# A minibinder against an acidic and hydrophobic patch of a Trichococcus phosphoesterase

This site on a Trichococcus phosphoesterase mixes aliphatic side chains with carboxylates and exposed backbone. The chemical problem is to cover hydrophobic surface while satisfying polar groups that would otherwise interact with water. The starting design is a 75-residue minibinder.

Target sequence: MVRILAVSDSHGRKDILNELAERYVNKVDYFVHCGDSELESSDLIWEIMTTVRGNCDYDPGLKDSFVLTIGDRKILTLHGHHHAVKTSNEKMKQEAKQNGASVVFYGHSHVPVAEQEDGIVFINPGSISQPRGPIREKTYCIVDIENNRLAVSYYTDQHKAVAALNQSFFI

Starting binder: MGNFHAFFRANLSEEDRALARELIRLAFRLLTRGDDPAVRAEFRATKRRLKRSVPPEILERAFDANRILRRFENE

All structures and binding outcomes here are computed predictions, not measurements. Each mutant is built from and compared with the baseline, the best design so far. Residues belong to the binder unless assigned to the target.

## Helix 2 and an outlying loop

P55D replaces a loop proline that has no lasting contact with the target. Computed binding is essentially unaltered, and the baseline stays. Asp55 also makes no stable contact, which probably explains why the added charge matters little.

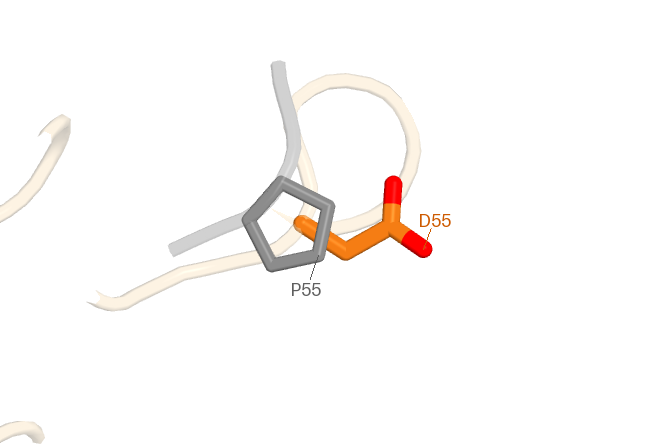
P55D, with no target residue near enough to draw; close-ups show the old side chain in gray, the new one in orange and target residues in blue. The close-ups each come from a single predicted structure, whose polar contacts are dashed; the text counts only contacts that most of the models share.

I24V shortens a helix 2 side chain that rests against target Ile48. The change is predicted to be neutral for binding and is not kept. Val24 still reaches target Ile48, so the extra carbon appears dispensable.

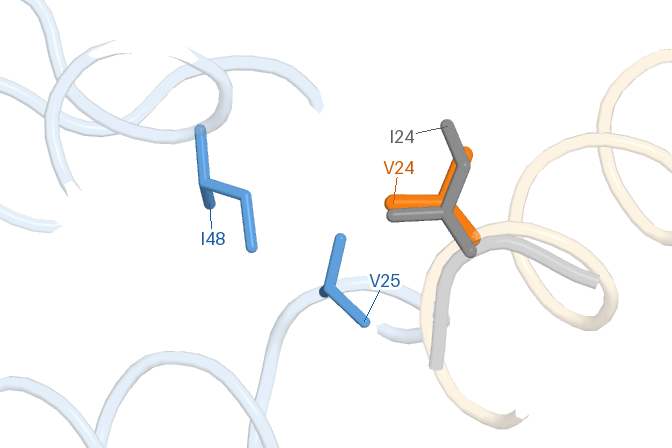
I24V beside target Val25 and Ile48.

R29L replaces a helix 2 arginine lying against target Glu22. The predicted outcome is a less stable complex, so Arg29 stays. Leu29 still touches the glutamate, which gains contact with Phe28 and loses it with Arg25. A hydrocarbon is probably a poorer neighbor for this carboxylate than a positive charge.

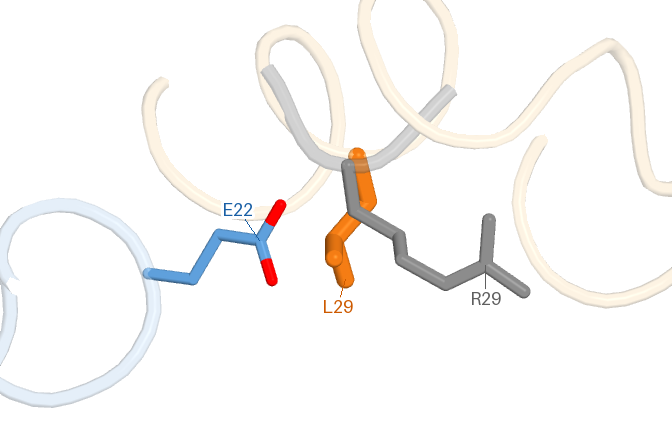
R29L beside target Glu22.

R25Q changes the helix 2 arginine that spans target Glu22 and Val25. Computed binding is far weaker, and the mutant is dropped. The binder shifts: Gln25 hydrogen-bonds to the backbone of target Asn26 and Val28 and touches target Phe31. Among other rearrangements, His5 loses its bond to the backbone of target Asp29, and Ile24 leaves target Ile48. Arginine's reach and charge may help hold the helix in register.

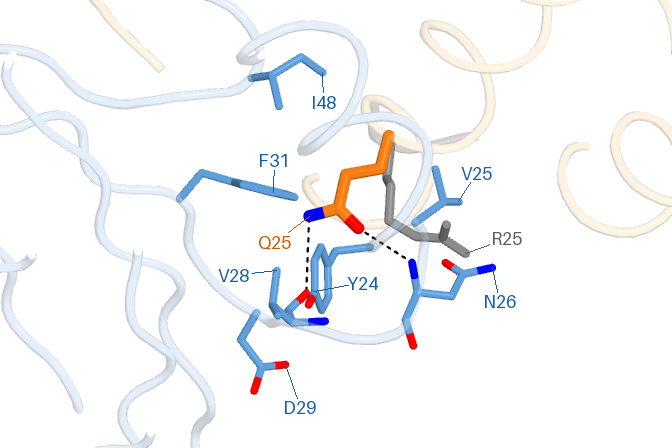
R25Q, with the old binder overlaid on the new pose, near target Val25, Asn26, Val28 and Phe31.

## The terminal segments and the patch around target Leu44

M1Q and H5Q come together. Met1, at the N-terminus, touches target Trp46, while His5 in helix 1 meets target Tyr30 and hydrogen-bonds to the backbone of target Asp29. The pair is predicted to benefit binding and enters the baseline. Gln1 moves to target Thr50, and Gln5 keeps histidine's contacts while also resting against target Asp29. Arg67 loses its bond to the backbone of target Asp43. Flexible amides may suit this polar edge, but neither change can be credited alone.

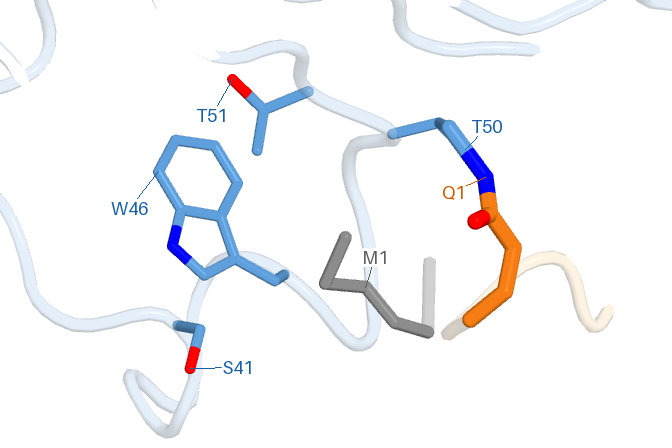
M1Q with target Ser41, Trp46, Thr50 and Thr51.

L31Y puts an aromatic ring where a helix 2 leucine meets target Leu44. In the prediction it destabilizes the complex, so Leu31 stays. Tyr31 touches the same residue, and the contacts do not explain the loss.

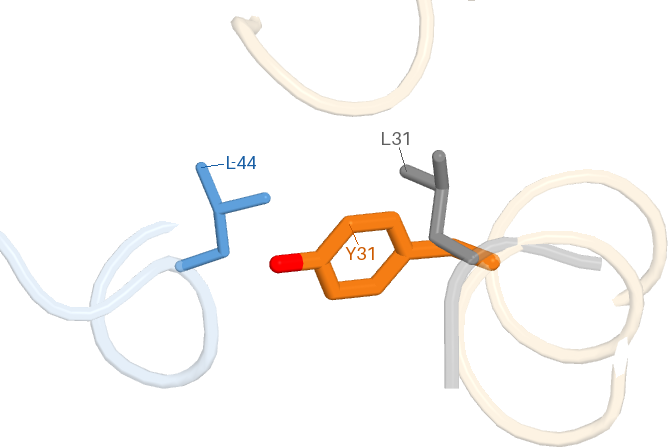
L31Y beside target Leu44.

I68N changes a C-terminal loop residue nestled against target Leu44, Glu47 and Ile48. Computed binding is about the same, and Ile68 is retained. Asn68 still touches target Glu47 and hydrogen-bonds to the backbone of target Leu44. Asn66 gains a bond to the target backbone at Glu47, while Arg67 loses one at target Ser42. New polar contacts may offset the lost hydrophobic ones.

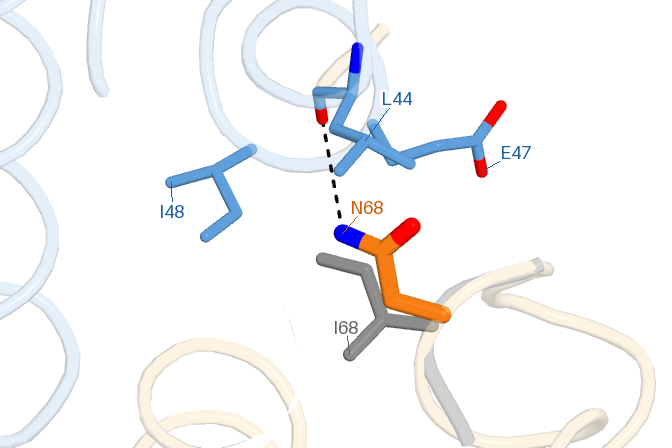
I68N with target Leu44, Glu47 and Ile48.

N66F replaces an asparagine in the same loop that only grazes target Glu47. Applied to the baseline, it is predicted to improve binding and is carried forward. Phe66 lies against that glutamate, and hydrogen bonds appear from Asn3 to target Thr50, Arg9 to target Tyr30, and the Ile68 backbone to target Glu47. Gln5 and Arg67 each give up some packing. The ring may help by reseating the loop as well as through its own contact.

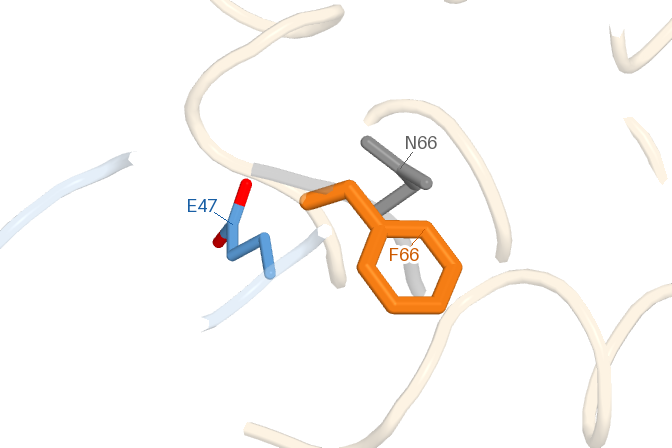
N66F beside target Glu47.

## The binder's helices

R25F and R29V replace two helix 2 arginines that touch target Glu22, with Arg25 also reaching target Val25. The modelled outcome is a much less stable complex, and both arginines stay. Phe25 covers target Ala21, Glu22 and Val25, whereas Val29 has no lasting partner. Removing two positive charges beside a carboxylate is the likely cost, though the share of each change is unknown.

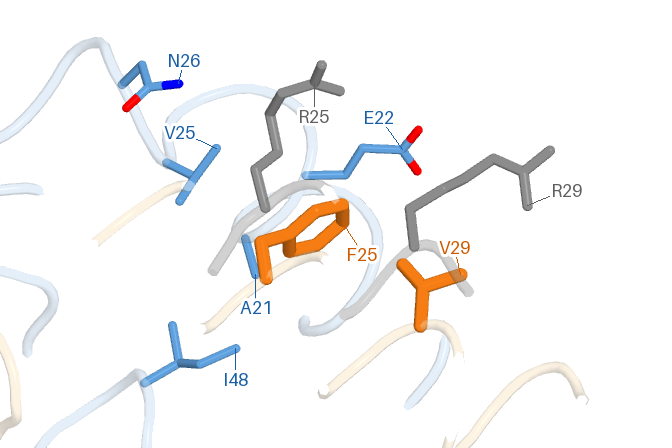
R25F and R29V with target Ala21, Glu22, Val25, Asn26 and Ile48.

D64E lengthens a helix 4 acid that has no regular contact with the target. Computed binding is essentially unchanged, so Asp64 remains. Glu64 also finds no partner, consistent with a conservative change outside the interface.

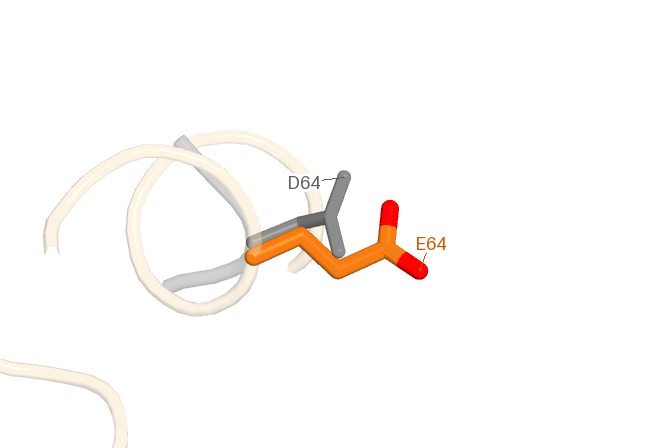
D64E, with no target residue near enough to draw.

R21L replaces a helix 2 arginine that leans on target Asn26. The change is predicted to favor binding and joins the baseline. Leu21 keeps that contact. Farther along the helix, Phe28 and Leu31 gain target Leu44 and Thr32 gains target Asn18, although the Asn3 bond to target Thr50 and the Arg67 salt bridge to target Glu47 disappear. Arg21 had already lost its starting salt bridge to target Asp29, so its charge may be expendable, and leucine may let the helix settle closer.

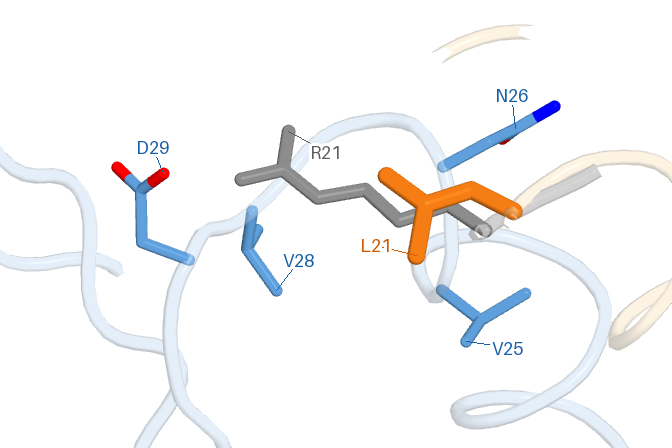
R21L with target Val25, Asn26, Val28 and Asp29.

F4E puts an acid in place of the helix 1 ring that touches target Val25 and Ile48. The predicted outcome is strong destabilization, and Phe4 stays. Glu4 holds no contact, and Ile68 loses its packing against target Glu47. A carboxylate probably cannot replace the ring on this aliphatic surface, where it would shed water without gaining a partner.

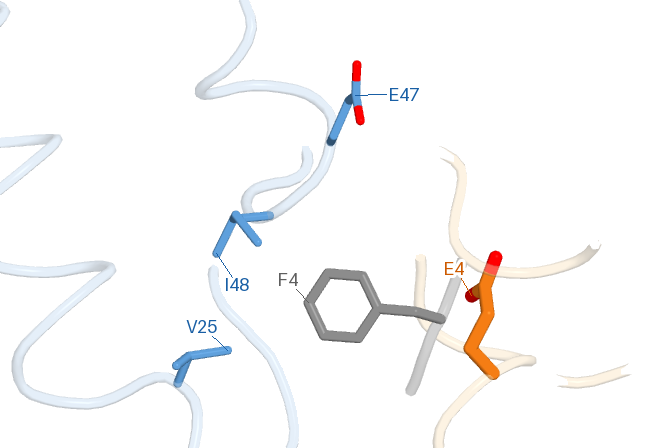
F4E with target Val25, Glu47 and Ile48.

## Around target Glu22 and Glu47

R33K changes a helix 2 arginine that forms a salt bridge with target Glu22. Computed binding is about equal, and the baseline keeps Arg33. Lys33 makes the same bridge, suggesting that either positive group serves here.

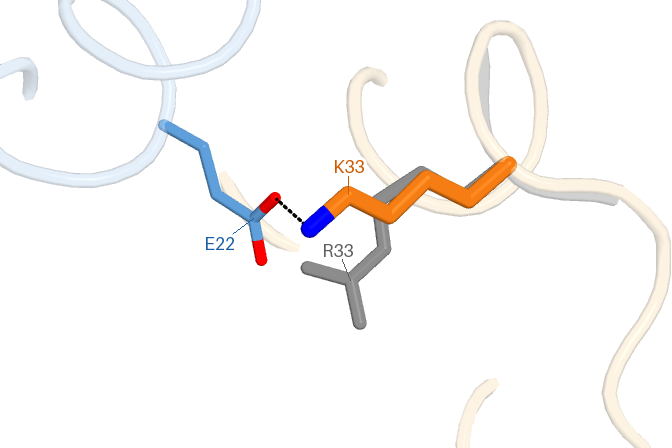
R33K beside target Glu22.

F66M and R67V alter the C-terminal loop together. In this baseline Phe66 only brushes target Glu47. Arg67 touches target Leu44, hydrogen-bonds to the backbone of target Ser42 and Asp43, and bonds through its own backbone to target Glu47. The pair is predicted to be detrimental to binding and is dropped. Met66 reaches target Glu47 and Ile48, but Val67 merely skims the glutamate. Phe4 loses its target contacts and Ile68 its backbone bond. Losing arginine's hydrogen bonds is a plausible cause, although this mutant does not separate the two changes.

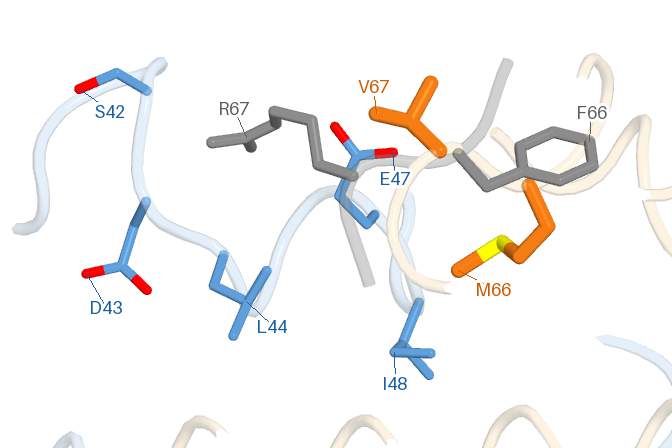
F66M and R67V with target Ser42, Asp43, Leu44, Glu47 and Ile48.

R25L replaces the arginine that lies across target Glu22 and Val25 and now also forms a salt bridge with that glutamate. The modelled outcome is a less stable complex, so Arg25 stays. Leu25 touches both residues but cannot form the bridge. Binder Glu22 loses its hydrogen bond to target Asn26, and Thr32 leaves target Asn18. As with glutamine and phenylalanine here, contact without a positive charge appears insufficient.

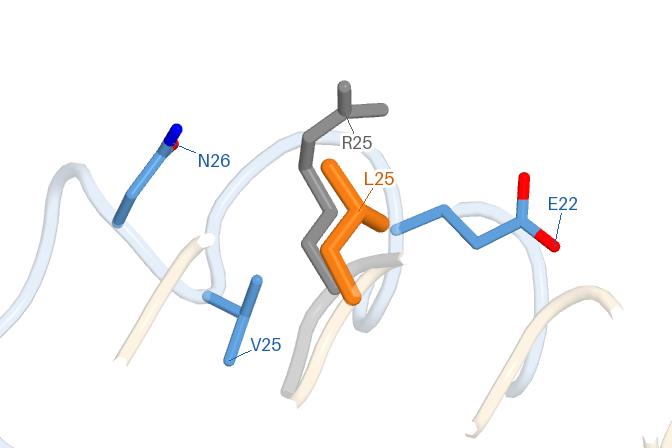
R25L with target Glu22, Val25 and Asn26.

## The whole interface

The best design carries M1Q, H5Q, R21L and N66F. It is predicted to bind far better than the start, and its interface is modelled with confidence.

Final binder: QGNFQAFFRANLSEEDRALALELIRLAFRLLTRGDDPAVRAEFRATKRRLKRSVPPEILERAFDAFRILRRFENE

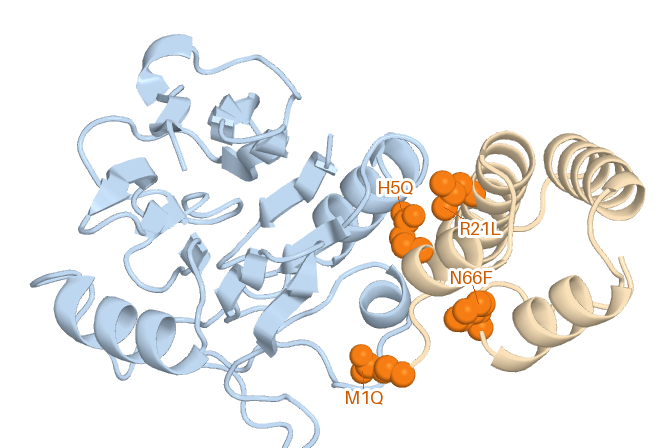
The final complex, with the target in pale blue, the binder in pale orange and side chains that differ from the start as orange spheres.

The predictions favor a hydrophobic center bordered by positive charges and hydrogen bonds. Phe4 covers target Val25 and Ile48, and Leu31 meets target Leu44. Phe28, which no mutant tests, spans target Asn18, Ala21, Leu44, Ile45 and Ile48. Around target Glu22, the preference is for arginine at 25 and 29, and arginine or lysine at 33. At the edges, Arg9 engages target Asp29 and Tyr30, while Arg67 bonds to the target backbone.

Leucine is favored over arginine at 21, and glutamines at 1 and 5 are favored as a pair. Phenylalanine is favored over asparagine at 66, although its direct contact ends up slight. Positions 24, 55, 64 and 68 tolerate the changes tried. The predictions argue against an acid at 4, tyrosine at 31, the combined replacement of Phe66 and Arg67 with methionine and valine, and uncharged side chains at 25 or 29.